# Side-chain swaps in a minibinder against an MbcA/ParS/Xre antitoxin family protein

The target was an MbcA/ParS/Xre antitoxin family protein, possibly a single domain of it.

Target sequence: MTDLEILSSDVIALGNQLRAASLRALEIITVTDGELAEKLLQTFGNADFAASWLVLSQPHFNGKNPLEVLSGGQRDEVVNVLRRIQYGICA

Starting binder: SPPPTFQERLQEAQEAALKKARREALEILREKGGADDEEVVEEAKTVFQNTYQEVYTEAFNEILEELLS

Structure prediction before any mutation:
Amino acid sequence: MTDLEILSSDVIALGNQLRAASLRALEIITVTDGELAEKLLQTFGNADFAASWLVLSQPHFNGKNPLEVLSGGQRDEVVNVLRRIQYGICA
Amino acid sequence: SPPPTFQERLQEAQEAALKKARREALEILREKGGADDEEVVEEAKTVFQNTYQEVYTEAFNEILEELLS
């Protein structure tokens, strides 16, 4: 295989691993807090984007991702931001 | 053509981040000796991951900020 083909395969695999880890986080939330999972899916329209948001650094949370905020027990902060986003989509 | 939807913008942002991250990682391989050097391959993978996360985070958040403004 060429250098380009080898890197492309490894890079695709890494991207899939990152996506799968974020989707596992969403799956855990779906089982433990179905109400929050429903709000996440309603807001972002599909699991991939909802899962992405969960693990991406957010200005609303001073650079923490929403999963870190949830782990710290601050569920209402995450729900409040989701409501604002959902309102902006529908407005 | 109609303007892209919220989901289409997020998809485009993700695809652009992957494309840029891929390009940056390949540049490391070209500059530093190719896939035969394990340290260079690990550096390229690190560059990919960091570039993807940085670019996608920035683009995702720009889309959200426009939505909320």
């Amino acid at each position: 295989m060429t250098d380009l083909e080898i890197l492309s395969s490894d890079v695709i695999a890494l991207g899939n691993q990152l996506r799968a880890a974020s989707l596992r986080a969403l799956e855990i939330i779906t089982v433990t807090d179905g109400e929050l999972a429903e709000k996440l899916l309603q807001t972002f329209g599909n699991a991939d984007f909802a899962a992405s948001w969960l693990v991406l650094s957010q200005p609303h949370f001073n650079g923490k991702n929403p999963l870190e905020v949830l782990s710290g027990g601050q569920r209402d902060e995450v729900v409040n931001v989701l409501r604002r986003i959902q309102y902006g989509i529908c407005a | 053509s109609p303007p892209p939807t919220f989901q289409e913008r997020l998809q485009e942002a993700q695809e652009a981040a992957l494309k840029k991250a891929r390009r940056e990682a390949l540049e490391i391989l070209r500059e530093k000796g190719g896939a035969d050097d394990e340290e260079v391959v690990e550096e390229a993978k690190t560059v990919f991951q960091n570039t993807y996360q940085e670019v996608y985070t920035e683009a995702f958040n720009e889309i959200l900020e426009e939505l909320l403004s």

Nothing was measured in a laboratory: every structure and every effect was a computer prediction.

## F60->I

The swap F60->I, in the binder's second helix, was predicted to weaken binding greatly. The phenylalanine had nestled against target F44, W53 and L56, whereas the variant could not be placed reliably. A shorter, branched side chain probably could not replace a broad ring in this aromatic patch. The starting design remained the parent, the best design so far.

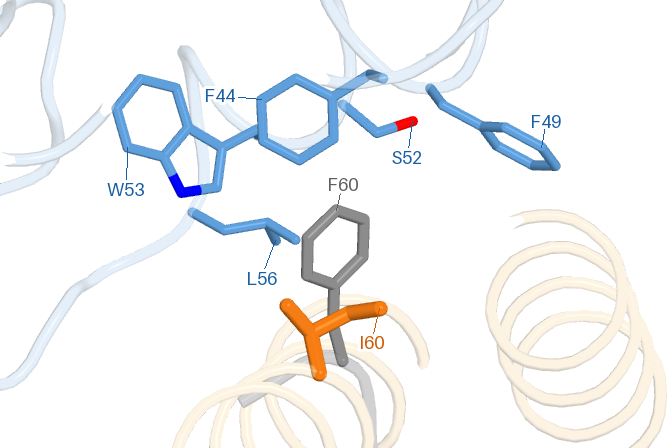
F60->I, with the old side chain in gray, the new one in orange, and target F44, F49, S52, W53 and L56 in blue. The close-ups each come from a single predicted structure, whose polar contacts are dashed; the text goes by what most predictions agree on, which may be fewer bonds.

## F48->V

Predicted binding weakened with F48->V, and the swap was dropped. From the second helix, the ring had covered target V11 and L14. Valine was perhaps too short to reach that hydrophobic surface, although its position was too uncertain to tell.

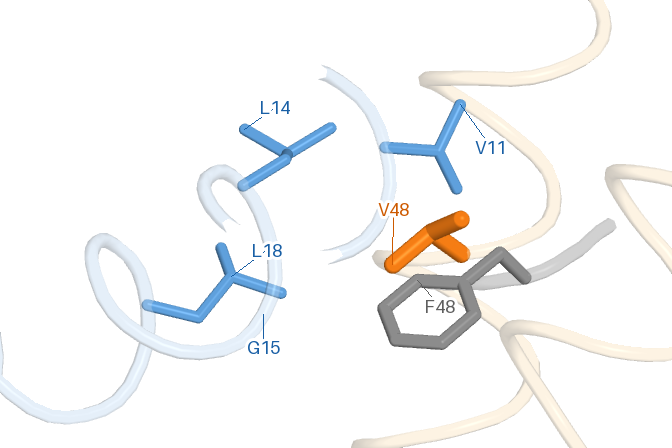
F48->V beside target V11, L14, G15 and L18.

## L64->F

L64->F, late in the second helix, was predicted to weaken binding sharply. Leucine had rested on target I85, and with phenylalanine no dependable arrangement of the complex emerged. The site may have lacked room for a rigid ring. Leucine stayed.

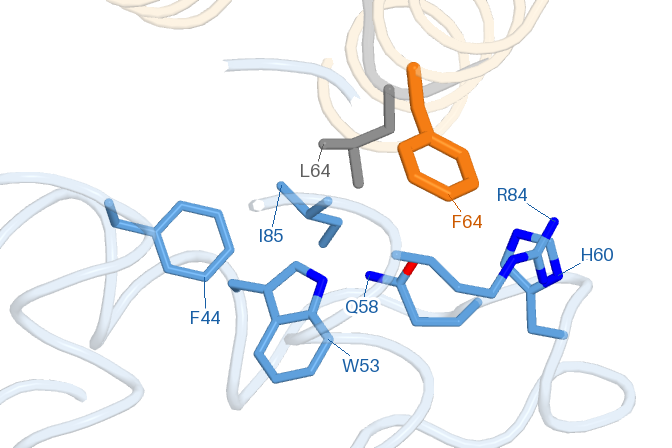
L64->F among target F44, W53, Q58, H60, R84 and I85.

## L68->M

Near the binder's C-terminus, L68->M was predicted to strengthen binding. Methionine kept leucine's contacts with target R84 and I85 and also reached H60, plausibly because it is longer and more flexible. Distant contacts shifted too: binder Q14 gained a hydrogen bond to target D48, while binder A35 lost its backbone bond to target D3. This variant became the parent.

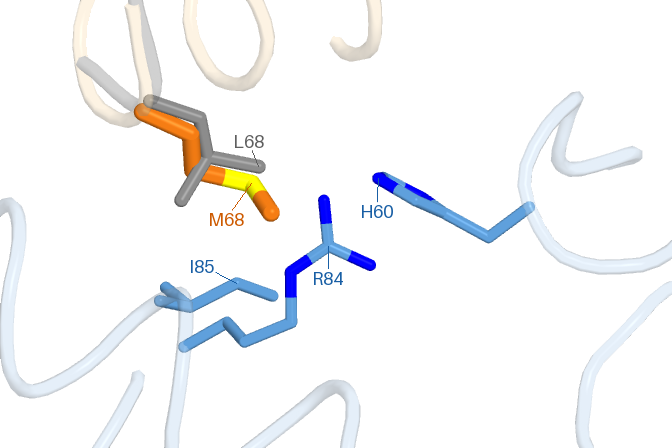
L68->M next to target H60, R84 and I85.

## F60->S

F60->S weakened the modelled binding and was discarded. Small, polar serine only grazed target L56, giving up the packing against F44 and W53. The hydrogen bond from neighbouring binder N61 to target Q58 also disappeared. Together with the isoleucine variant, this suggested that the patch needed a large aromatic side chain.

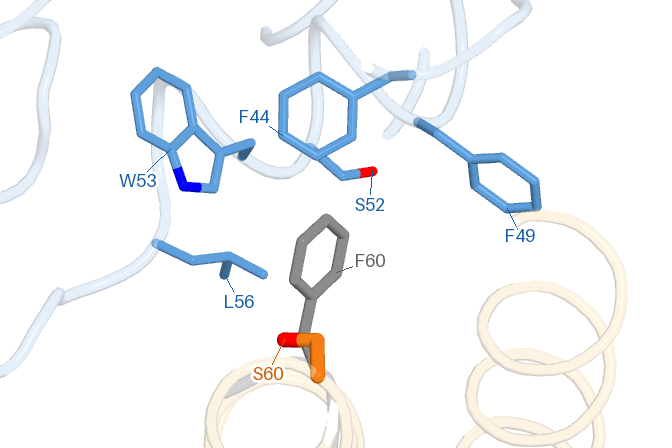
F60->S facing target F44, F49, S52, W53 and L56.

## R30->K

In the first helix, R30->K left predicted binding essentially unchanged. Lysine leaned on target L4, which arginine had only brushed, and binder A25 met target V11. The positive charge was conserved and the extra contact brought no evident benefit, so the parent was retained.

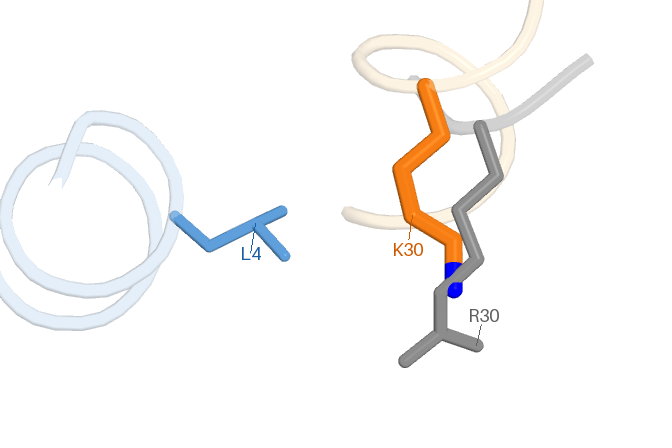
R30->K near target L4.

## L67->V

The variant carrying L67->V was predicted to bind more strongly and became the parent. At the end of the second helix, valine touched target G88 and I89 just as leucine had. Elsewhere, binder K45 regained contact with target D10, while binder Q14 and F48 lost contacts with target D48 and L18, respectively. These mixed changes did not explain the gain.

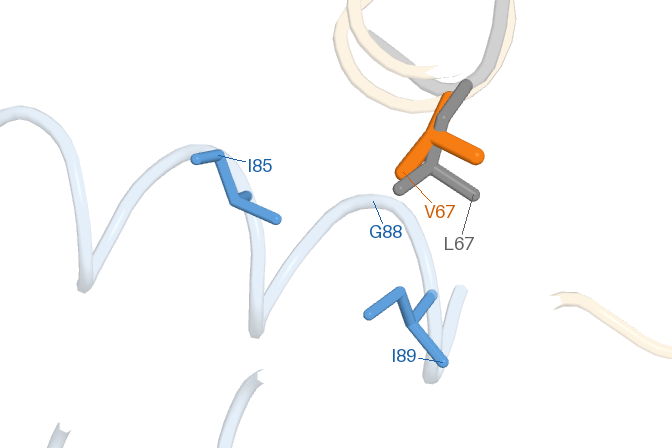
L67->V alongside target I85, G88 and I89.

## Y56->P

A large loss of predicted binding followed Y56->P, which was rejected. Tyrosine had hydrogen-bonded to target S52 and lain against S52 and L56; the variant yielded no trustworthy complex. Proline lacks both the aromatic ring and the backbone amide hydrogen that a helix uses, so it probably disturbed the second helix as well as removing contacts.

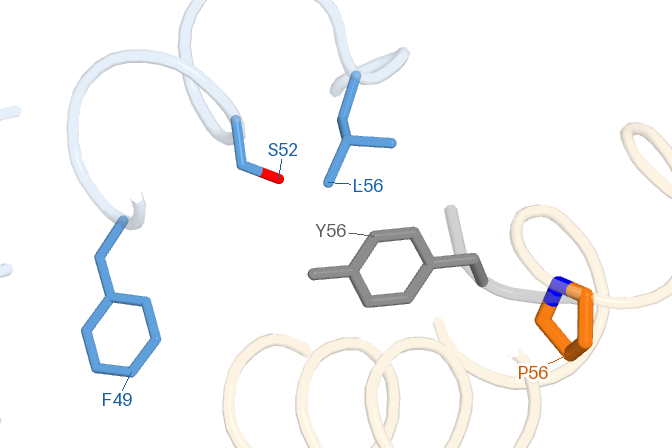
Y56->P opposite target F49, S52 and L56.

## I63->V

I63->V, also in the second helix, was predicted to strengthen binding and was carried forward. Neither side chain made a lasting contact with the target, so the contacts offered no explanation.

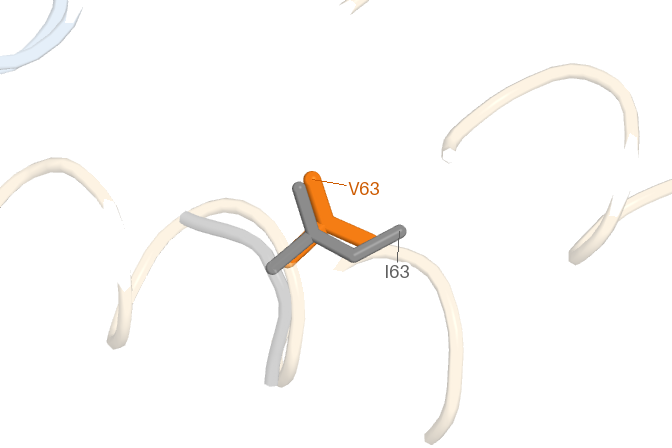
I63->V, with no target residue near enough to be drawn.

## M68->E

With M68->E, computed binding stayed about level. Glutamate formed a hydrogen bond to target H60 and a salt bridge to R84 while still touching I85. These polar bonds may only have repaid the cost of stripping water from a charge. Methionine was kept, although either long, flexible side chain seemed to suit the site.

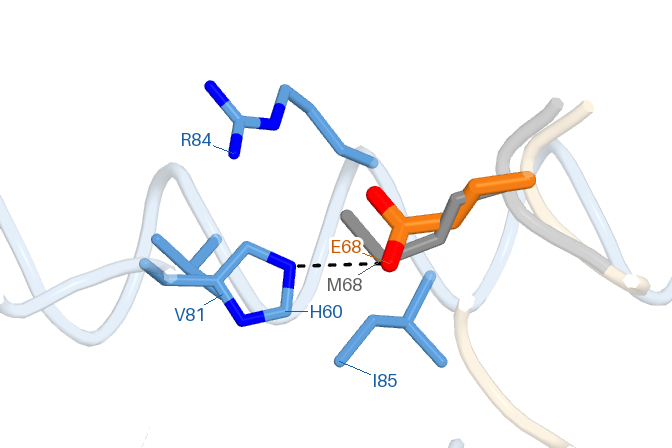
M68->E amid target H60, V81, R84 and I85.

## L64->I

L64->I made little difference to predicted binding and was not adopted. Isoleucine held on to target I85 and added contact with F44. Set beside the phenylalanine variant, this implied that the site accepted different branching as long as the side chain stayed near leucine's size.

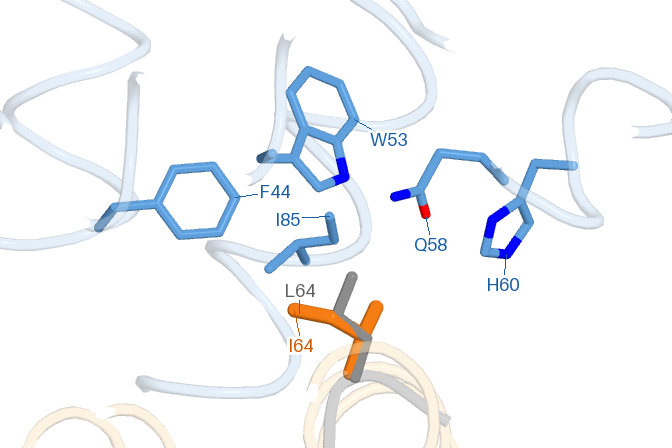
L64->I surrounded by target F44, W53, Q58, H60 and I85.

## Q11->N

The first-helix swap Q11->N was predicted to leave binding much as it was. The shorter amide nearly withdrew from target F49, which suggested that glutamine's contact there contributed little. The parent stood.

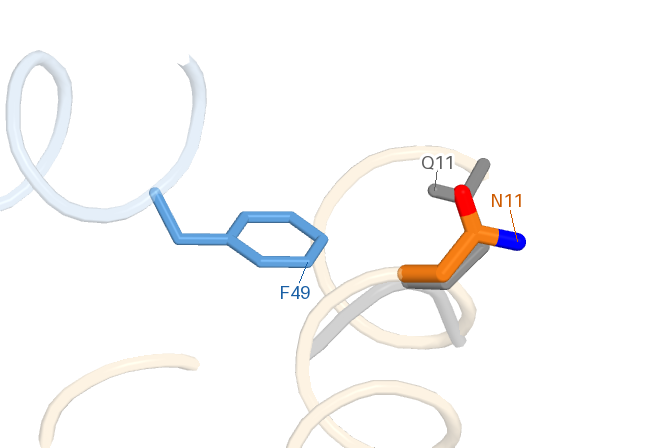
Q11->N beside target F49.

## F6->M/L64->Q

Together, F6->M/L64->Q were predicted to weaken binding, and neither was kept. Early in the first helix, methionine preserved the ring's contacts with target F44 and I89 and added I85. Glutamine stayed on target I85 and hydrogen-bonded to W53 and Q58, while binder T57 parted from target S57. Losing the ring or burying a polar amide could have outweighed the new bonds, but the swaps could not be judged separately.

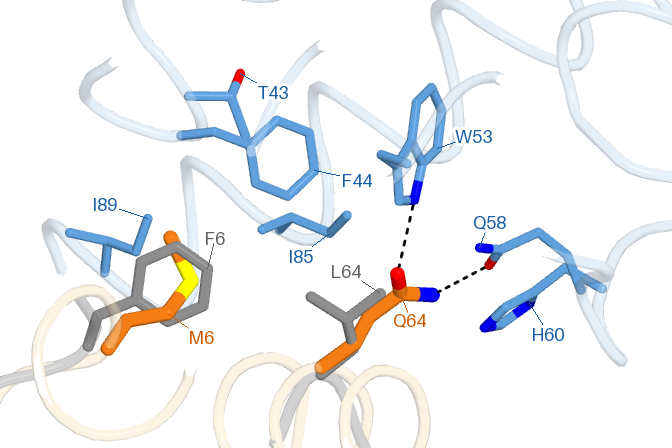
F6->M/L64->Q with target residues including F44, W53, Q58, I85 and I89.

## F6->V/Y52->K

Modelled binding fell with F6->V/Y52->K, leaving the parent in place. Valine still reached target I89 but no longer F44. In the second helix, lysine abandoned tyrosine's contact with target L18 and found no stable partner. Each swap took a ring off a hydrophobic surface, so either or both could have been responsible.

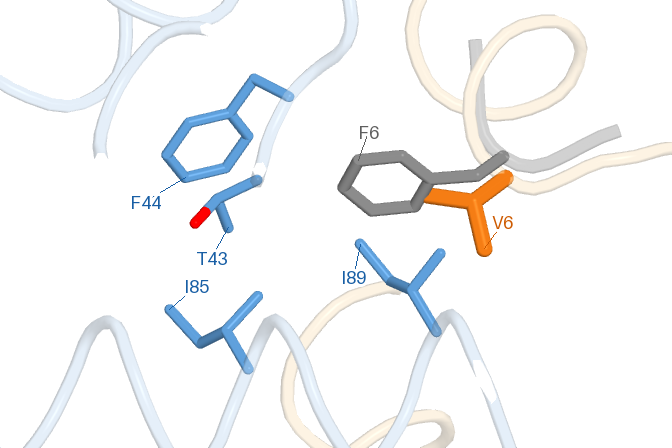
F6->V near target T43, F44, I85 and I89.

## Q14->L/A25->Y

Q14->L/A25->Y, both in the first helix, was predicted to strengthen binding, and the variant became the parent. Where alanine had merely skimmed target L7, tyrosine spread across D10, V11 and L14 and hydrogen-bonded to D10. The new leucine lost glutamine's marginal contact with target F49. Among other shifts, binder Q7 gained a hydrogen bond to target N46, and contacts with target D3 and L4 were lost. The tyrosine offered the more visible explanation, but leucine may have helped by favoring a helix, and neither swap was tried alone.

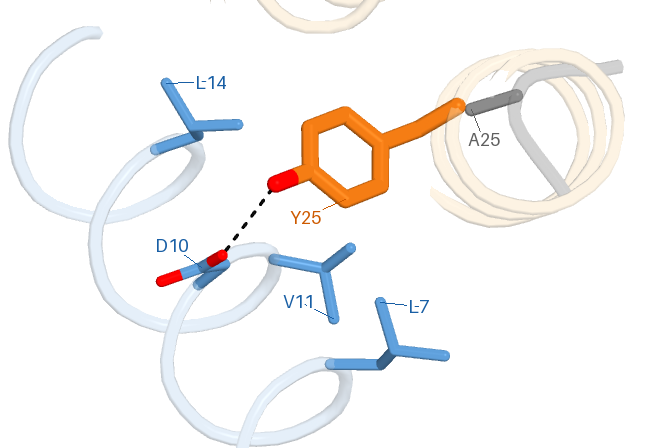
A25->Y against target L7, D10, V11 and L14.

## N61->D

In the second helix, N61->D weakened predicted binding. Asparagine had hydrogen-bonded to the backbone of target S57 and to Q58, whereas aspartate only rested against P59. The two side chains are similar in shape, so the likely cause was exchanging a neutral hydrogen-bond donor for a charged acceptor. Asparagine was retained.

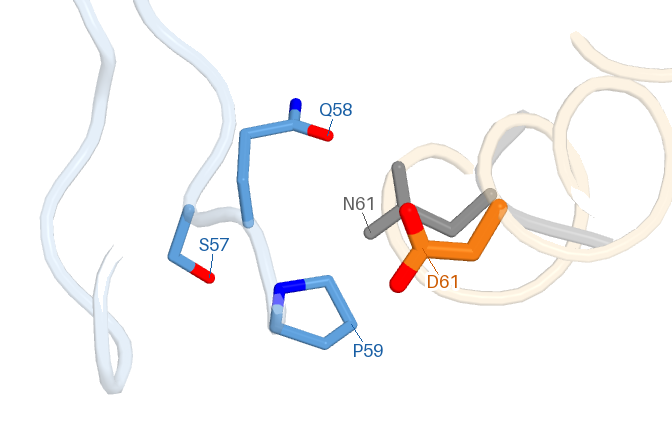
N61->D by target S57, Q58 and P59.

## Q53->N

No appreciable change in binding was predicted for Q53->N, and it was set aside. From the second helix, glutamine had hydrogen-bonded to the backbone of target V55; the shorter asparagine just brushed L56. That bond appeared dispensable.

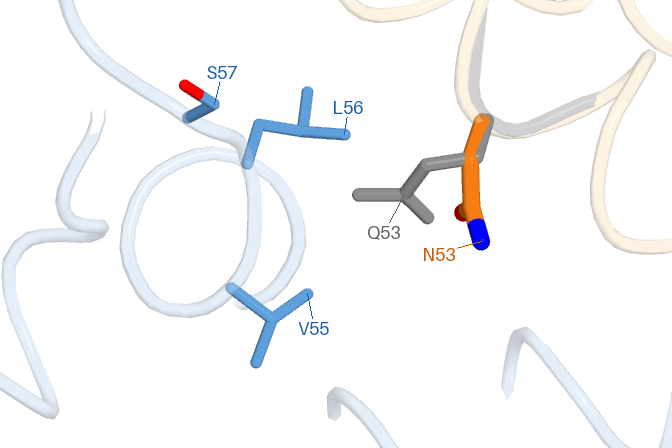
Q53->N near target V55, L56 and S57.

## T57->E

T57->E, in the same helix, was roughly neutral for predicted binding. Threonine had simply touched target S57, while glutamate also reached L56 and hydrogen-bonded to the backbone and side chain of S57. Competition from water may have cancelled the value of these bonds. The parent kept threonine.

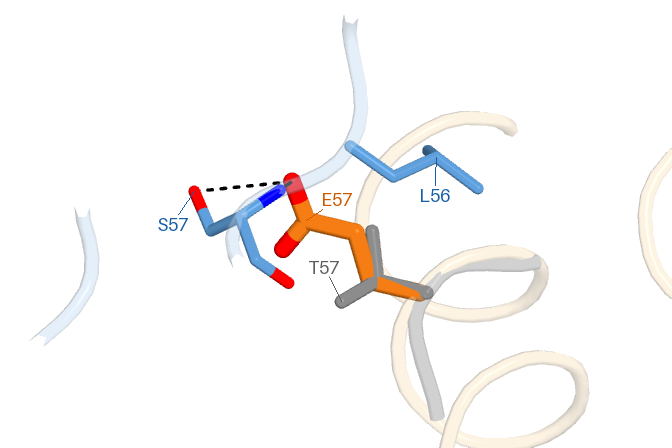
T57->E alongside target L56 and S57.

## Q11->M

The Q11->M variant was expected to bind about as well as the parent and was not taken up. Methionine lay against target F49 as glutamine had. Since asparagine had also been tolerated, this position seemed fairly indifferent to length and polarity.

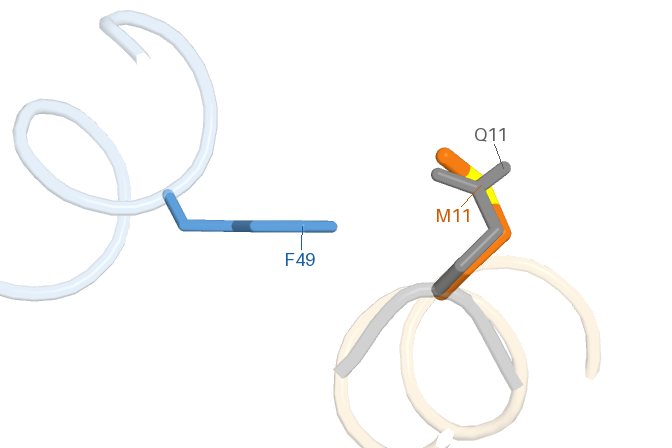
Q11->M facing target F49.

## The final design and what the target favored

The best design carried Q14->L/A25->Y/I63->V/L67->V/L68->M. It was predicted to bind far more strongly than the starting binder, and its interface was modelled with confidence.

Final binder: SPPPTFQERLQEALEAALKKARREYLEILREKGGADDEEVVEEAKTVFQNTYQEVYTEAFNEVLEEVMS

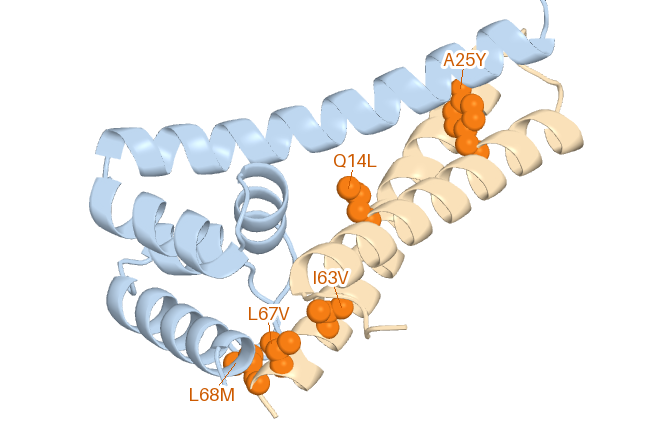
The whole final complex, with the target in pale blue, the binder in pale orange and the side chains that differ from the start as orange spheres.

The predictions favored a second helix that laid aromatic side chains on the target's hydrophobic patches: binder F48 on target V11, L14 and L18, binder Y56 on target S52 and L56, and binder F60 on target F44, W53 and L56. Binder position 64 suited leucine or isoleucine against target I85, and position 68 suited a long, flexible side chain reaching target H60 and R84. The clearest polar preference was for binder N61, whose amide bonded to the target loop at S57 and Q58.

On the first helix, the favored design placed binder F6 against target F44 and I89 and binder Y25 across target D10, V11 and L14, although both positions were tested only in double swaps. Valine was preferred at binder positions 63 and 67 for reasons the contacts did not reveal, while positions 11, 30, 53 and 57 tolerated the swaps tried.

The predictions argued against shrinking binder F48 or F60, placing a bulky ring at 64, putting proline at 56 or turning N61 into an acid. Added hydrogen bonds or a salt bridge did not by themselves ensure stronger predicted binding.